User: How does this starting minibinder sit on its target, a VapC family toxin of a type II toxin-antitoxin system from Hymenobacter sp.?

Target: MSGRFLLDTNIIIAFLGREPAVLAHLTQAEYFAISCITAGELRYGAHNSGRVEANPHRIDELLRDAIVLGYDEQTSDLYARCKINLKRKGRPINENDLWIAATAMQHGLTLVSRDNDFAATDNLSLVRW

Starting binder: MSEEQEEAYRALIEAFEESDDDDDETFDRMLALFIILMRSGSGRKLARRIARIILAKAERQEQ

This is the structural model for those sequences.
Amino acid sequence: MSGRFLLDTNIIIAFLGREPAVLAHLTQAEYFAISCITAGELRYGAHNSGRVEANPHRIDELLRDAIVLGYDEQTSDLYARCKINLKRKGRPINENDLWIAATAMQHGLTLVSRDNDFAATDNLSLVRW
Amino acid sequence: MSEEQEEAYRALIEAFEESDDDDDETFDRMLALFIILMRSGSGRKLARRIARIILAKAERQEQ
């Protein structure tokens, strides 16, 4: 199925690990990107990781060619709406996930995540690979 | 992407497909090329070919 995707941290890690399901899904995508929040998580993980072979150099190369989406005033509005909605449901999620969800909503992208915390987010197109 | 770029990428992919003893650096370069080709729009067929080659190589290593 063709689609326009925002990929979270675990999906990028699976891509770098050559996971078959992720590769297959990406070949079918019309468009895919990551948020600048995800880029930061990947860089932090590379510096903090005991996985020496997945070093910062590898992450830098990936990010050079990937589409990385920043955030702006529109993103901040979507972030606030998302945060209030989840608070009212009693299902708060962490700040990084709020910004990732807001980025997906801003650009009309389907978030690809293995994190169940996103499930309560209204108006978020969400798939699990 | 230009026809010259496409031909160069195709040659790299063909060499990768025929190679038997690829290290992680080679796979990482092919994953990077996959991203570049998917972004181009016109390179999607070549990107799919990269993915198929990677998966085929992984199957051989499991045996």

Reply: Binder helices 2 and 3 cover a hydrophobic patch around target F15, L23, L26 and F32. At its edge, binder D24 and D28 form salt bridges with target R18 and R58. All structures and outcomes here are computed rather than measured, so real binding may differ.

User: Taking that binder as the baseline, what does I36N/I54D do?

Reply: Binder I36 rests against target D65, and I54 against target R18 and L23. The pair is computed to be strongly unfavorable. No reliable pose emerges, possibly because aspartate is costly to bury beside target L23.

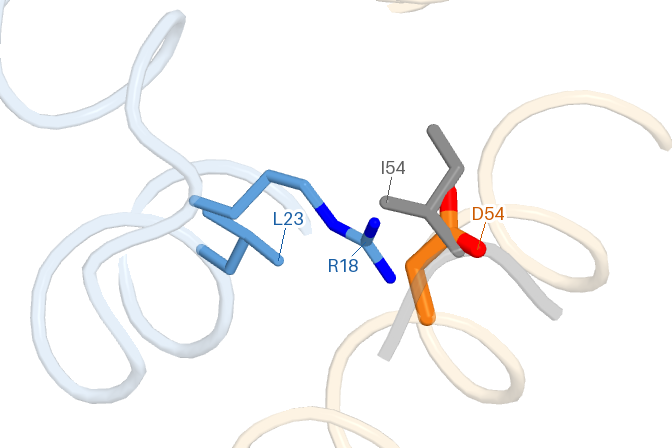
I54D near target R18 and L23, with the old side chain gray, the new one orange and target residues blue. Only one of the repeated predictions is pictured each time, with dashes for its possible hydrogen bonds; a bond that most other predictions lack is treated as absent in the text.

User: What about F34L/I35H/R44K?

Reply: F34 touches target F15, L26, T27 and F32; I35 touches target F15, L62 and D65; R44 hydrogen-bonds to the target's A29/E30 backbone. This round is computed to be very unfavorable. The pose shifts: L34 keeps only target T27, H35 moves to target L26 and F32, and K44 has no stable partner. The hydrophobic center probably fits less well.

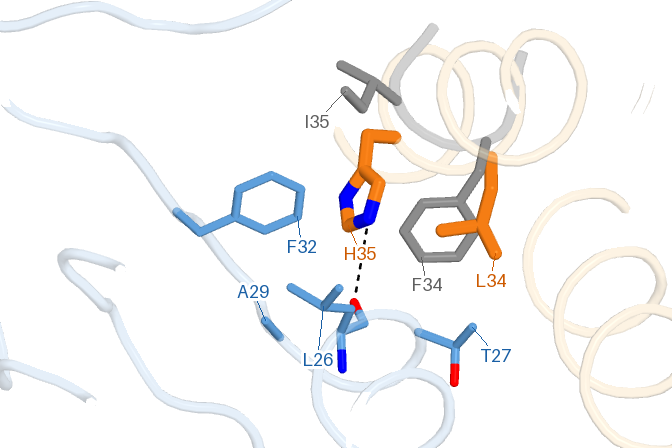
I35H/F34L near target L26, T27 and F32, with the old binder laid onto the new pose.

User: And D24E/F34M/A51P?

Reply: D24 pairs with target R18, F34 fills the central patch, and A51 grazes target L23 and T27. The result is computed to be highly unfavorable. E24 loses the salt bridge and M34 loses target T27. P51 meets target L23, L26 and T27, but a mid-helix proline may distort the binder.

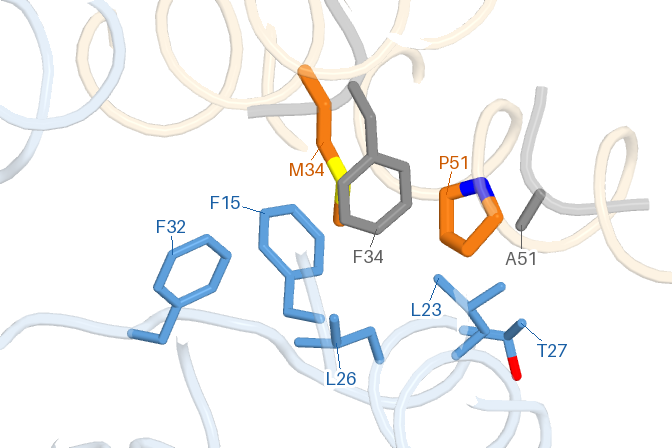
F34M/A51P beside target F15, L23, L26, T27 and F32.

User: How does D24A/F27M/M38A/L55Y fare?

Reply: D24 and F27 contact target R18, M38 target T27 and F32, and L55 target P20 and L23. Together the changes are computed to be strongly unfavorable. M27 and Y55 keep their partners, and Y55 adds a hydrogen bond to target P20's backbone. The alanines give up a salt bridge and the T27 contact, which may outweigh that gain.

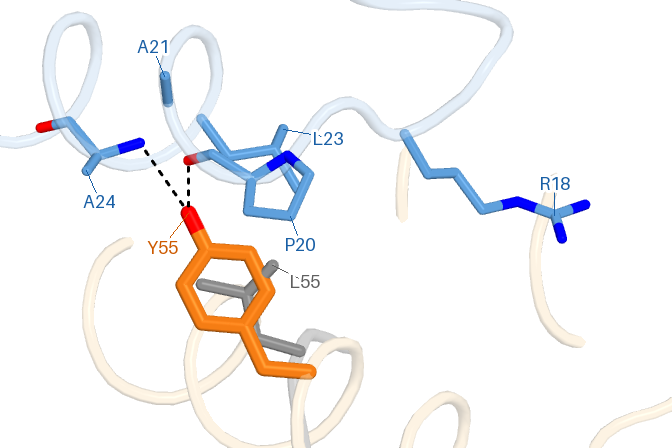
L55Y beside target P20, L23 and A24.

User: What happens with D24E/M38Y/R44K?

Reply: The original residues reach target R18, T27/F32 and A29/E30, respectively. This set is computed to be very unfavorable, leaving no dependable pose. Tyrosine may be too bulky at 38, though its effect isn't isolated.

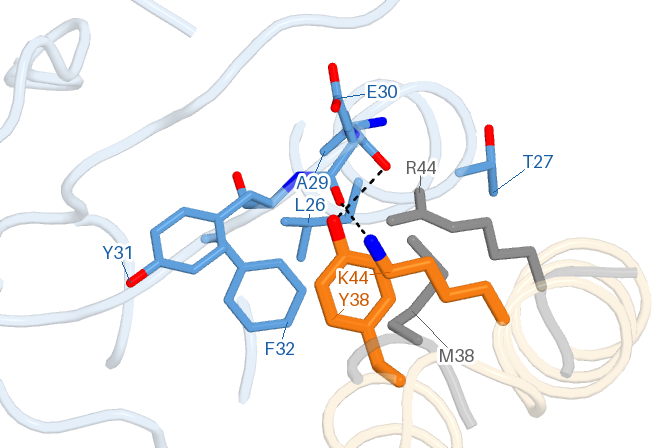
M38Y/R44K near target T27, A29, E30 and F32.

User: And D24E/M38L?

Reply: Again, D24 pairs with target R18 and M38 lies on target T27 and F32. The pair is computed to be about neutral, so the baseline stays. E24 keeps the salt bridge, while L38 keeps both partners and adds target L26. Similar chemistry seems tolerated, suggesting D24E alone doesn't explain the earlier losses.

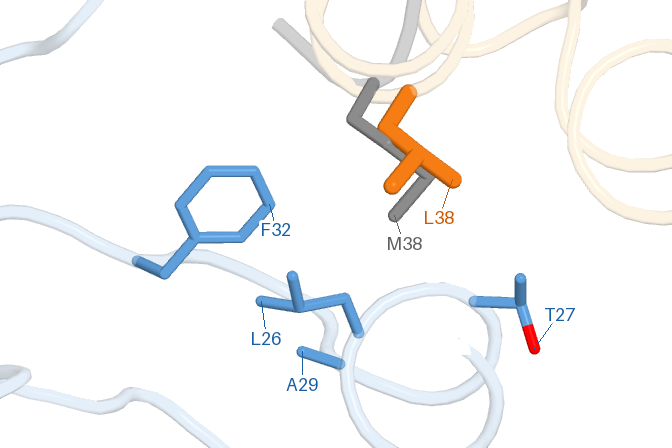
M38L beside target L26, T27 and F32.

User: What does F34Y/R39I do?

Reply: F34 occupies the hydrophobic patch, while R39 hydrogen-bonds to target D65's backbone and leans on target I67. The round is computed to be highly unfavorable, and the binder's placement becomes uncertain. Burying a hydroxyl and removing a hydrogen bond could both contribute.

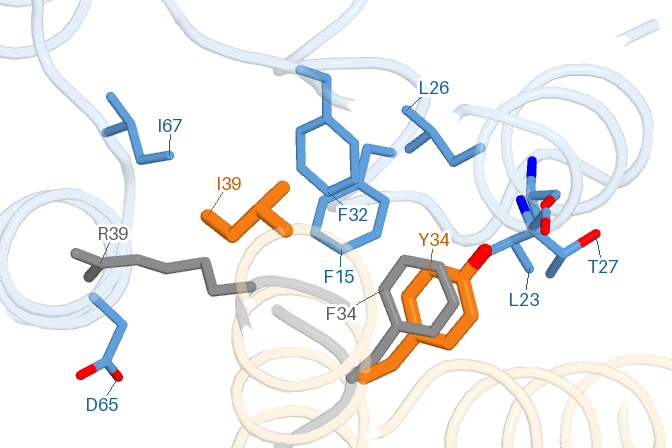
R39I/F34Y laid onto the earlier pose, near target F15, L26, F32, D65 and I67.

User: How about A32N/I35N/L55D?

Reply: A32 just brushes target D65, I35 touches target F15, L62 and D65, and L55 covers target P20 and L23. These changes are computed to be strongly unfavorable. No trustworthy pose results; polar side chains probably suit those largely nonpolar surfaces poorly.

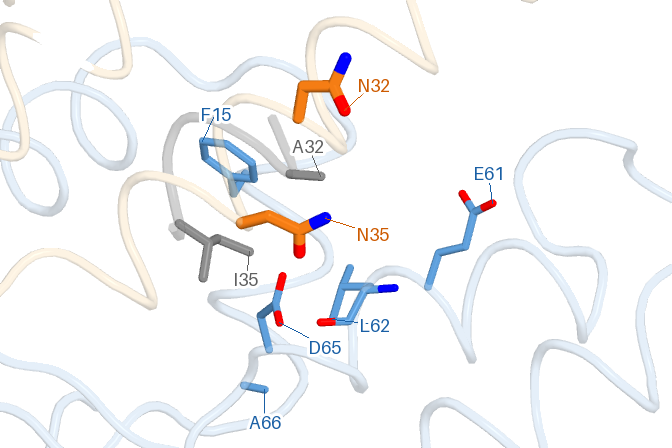
I35N/A32N near target F15, E61, L62 and D65.

User: And D24M/R44D/R48L/L55Y?

Reply: D24 pairs with target R18, the arginines bond to the target backbone at T27, A29 and E30, and L55 covers target P20 and L23. The combination is computed to be very unfavorable. Its pose is unresolved, but lost polar bonds and an acid near target E30 are plausible causes.

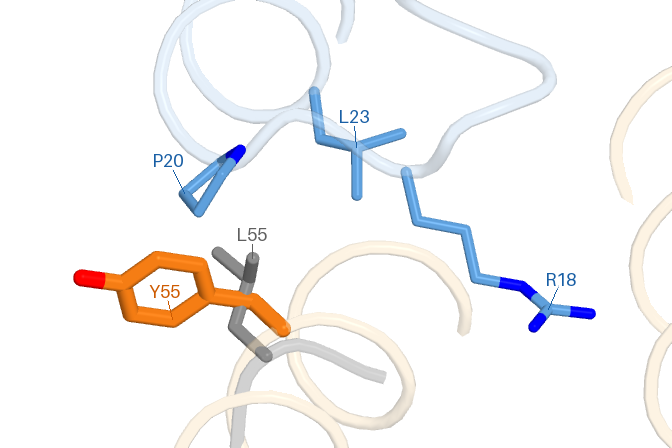
L55Y near target R18, P20 and L23.

User: What about A32R/I36R/E62R?

Reply: A32 grazes target D65, I36 rests on it, and binder E62 has no stable partner. This round is computed to be favorable and becomes the baseline. R32 lies against target E61 and L62, R36 forms a salt bridge with target D65, and R62 remains free. Positive charge likely complements this acidic edge.

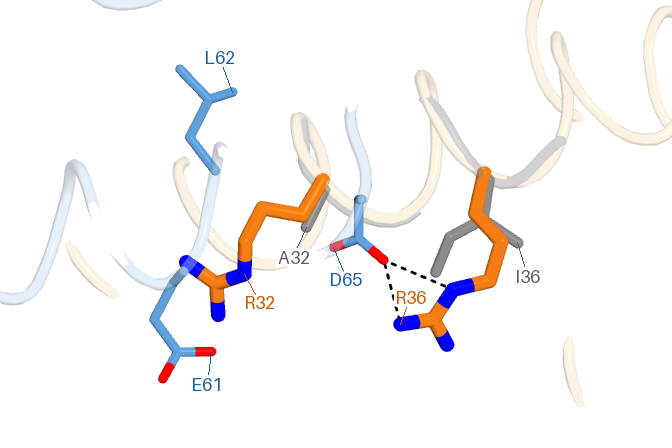
A32R/I36R beside target E61, L62 and D65.

User: How does L31Q/I35V compare?

Reply: L31 touches target F15 and L16, and I35 target F15, F32 and D65. The effect is computed to be roughly neutral, and neither change is kept. Q31 loses target L16 but hydrogen-bonds to target F15's backbone, while V35 trades target F32 for A66. The exchanges may cancel.

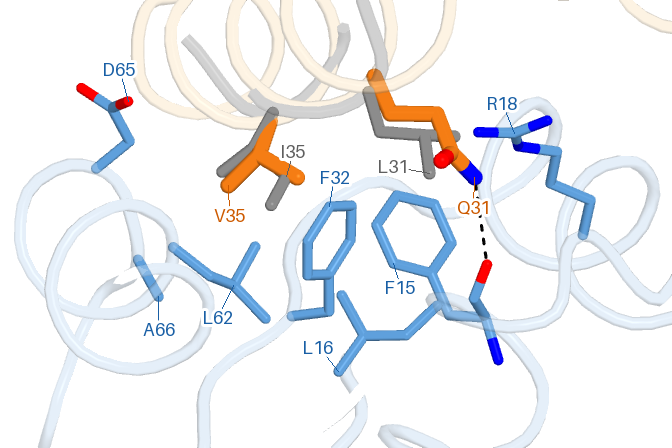
I35V/L31Q among target F15, L16, F32, D65 and A66.

User: And I35V/R48Q?

Reply: I35 has those same partners, and R48 bonds to target T27's backbone. The pair is computed to be favorable, giving a new baseline. V35 nestles among target F15, F32, L62, D65 and A66. Q48 touches target T27 and Q28 and bonds to A29's backbone, while binder M38 gains target A29, E30 and Y31. The binder may sit more snugly, though neither change earns sole credit.

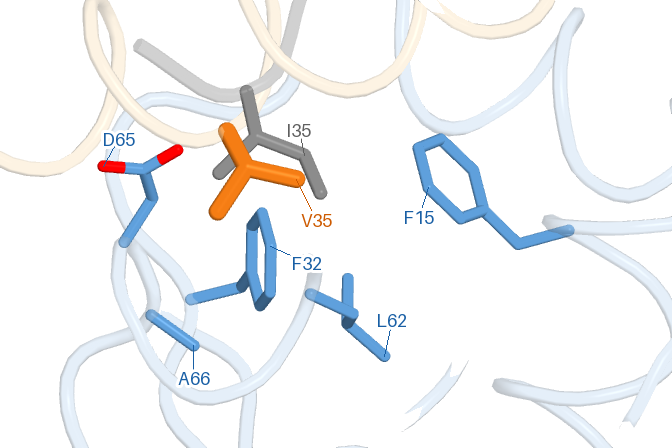
I35V among target F15, F32, L62, D65 and A66.

User: What does D28E/R32E/R52F do?

Reply: D28 and R32 form salt bridges with target R58 and E61, and R52 touches target T27. This set is computed to be strongly unfavorable. E28 keeps its bridge, but F52 loses steady contact and E32 puts negative charge beside target E61. Repulsion is a likely contributor.

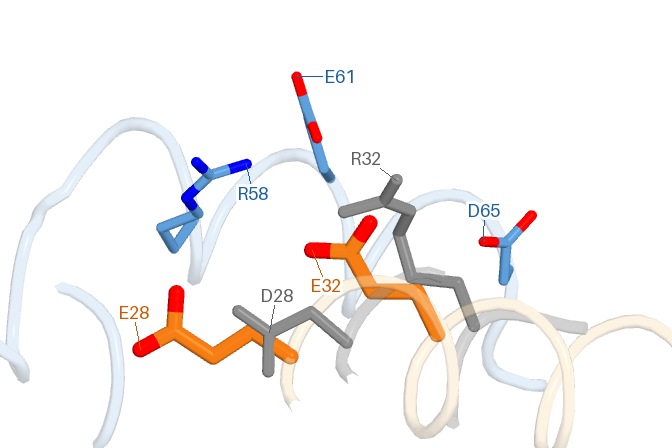
R32E/D28E near target R58, E61 and D65.

User: How about D24Q/R32N/R36K?

Reply: The baseline residues form salt bridges with target R18, E61 and D65, respectively. Replacing them is computed to be unfavorable. Q24 and N32 make hydrogen bonds instead, and K36 merely touches target D65, suggesting that the charge pairs matter collectively.

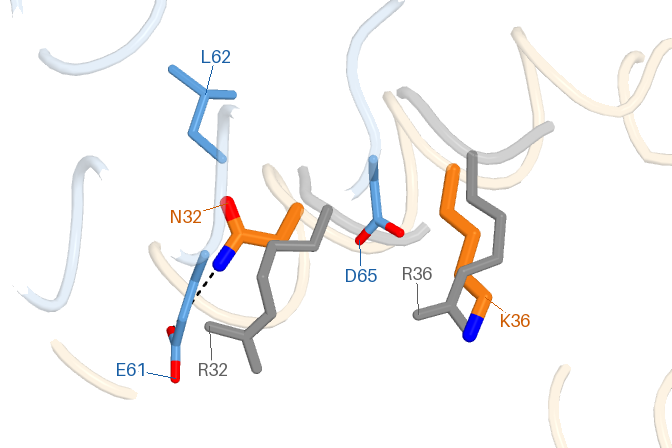
R32N/R36K beside target E61, L62 and D65.

User: And L31Q/G41P/R44V/A58V?

Reply: L31 touches target F15, L16 and R18, and R44 target E30; G41 and A58 lack stable partners. The changes are computed to be favorable and join the baseline. Q31 hydrogen-bonds to target R18 and F15's backbone, V58 meets target R18, V44 keeps target E30, and P41 stays free. Binder D24 and D28 also gain bonds to R18, so enclosing that arginine may help. L31Q appeared in a neutral round too, so its own share is unclear.

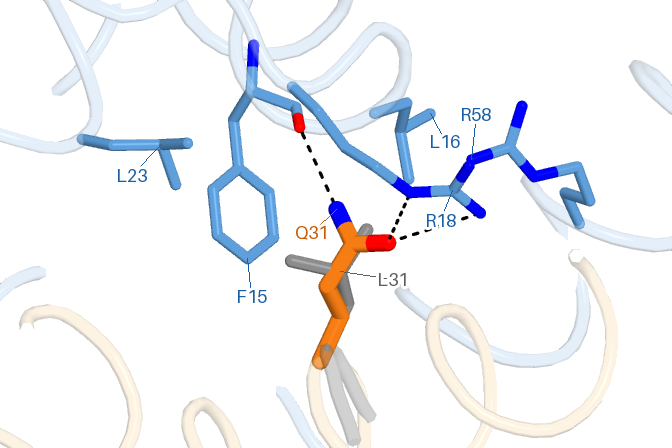
L31Q beside target F15, L16 and R18.

User: What happens with R39Q/Q48H?

Reply: R39 bonds to the target's D65/A66 backbone and touches I67; Q48 contacts target T27 and A29. This round is computed to be about neutral, leaving the baseline unchanged. Q39 retains only the D65 bond, while H48 adds contact with target Q28 and a bond to T27's backbone, perhaps compensating.

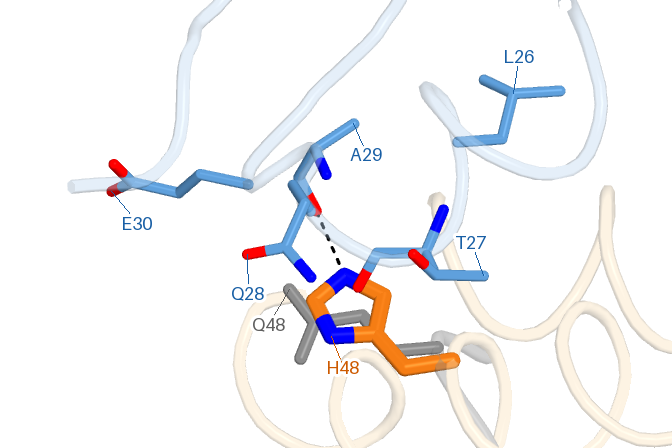
Q48H near target T27, Q28 and A29.

User: Which design is best overall?

Reply: The one carrying L31Q/A32R/I35V/I36R/G41P/R44V/R48Q/A58V/E62R is computed to be far more favorable than the start, with a confidently predicted interface.

Its sequence: MSEEQEEAYRALIEAFEESDDDDDETFDRMQRLFVRLMRSPSGVKLAQRIARIILAKVERQRQ

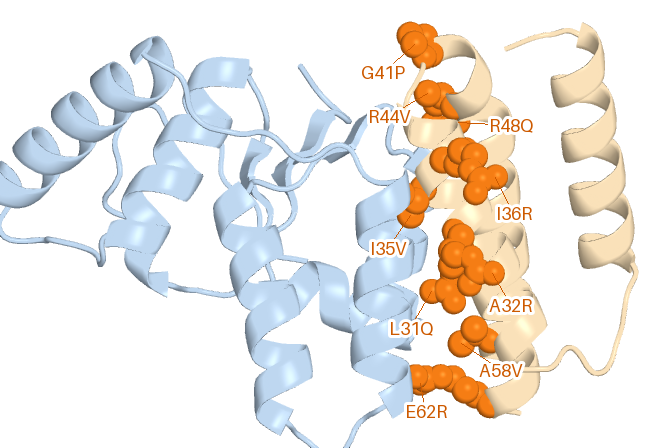
The final complex, with the target pale blue, the binder pale orange and side chains that differ from the start as orange spheres.

User: What does this target want from a binder?

Reply: The predictions favor a hydrophobic center: binder F34, V35 and M38 around target F15 and F32, with binder I54 and L55 over target L23. Around it, they favor matched charges, with acids at binder 24 and 28 facing target R18 and R58, and arginines at 32 and 36 facing target E61 and D65. Binder Q31, R39 and Q48 supply hydrogen bonds to the target backbone.

Because changes came in groups, the cautions are inferences: avoid polar groups at binder 34, 35, 54 and 55, a tiny or bulky aromatic side chain at 38, an acid at 32, and proline in the middle of helix 3.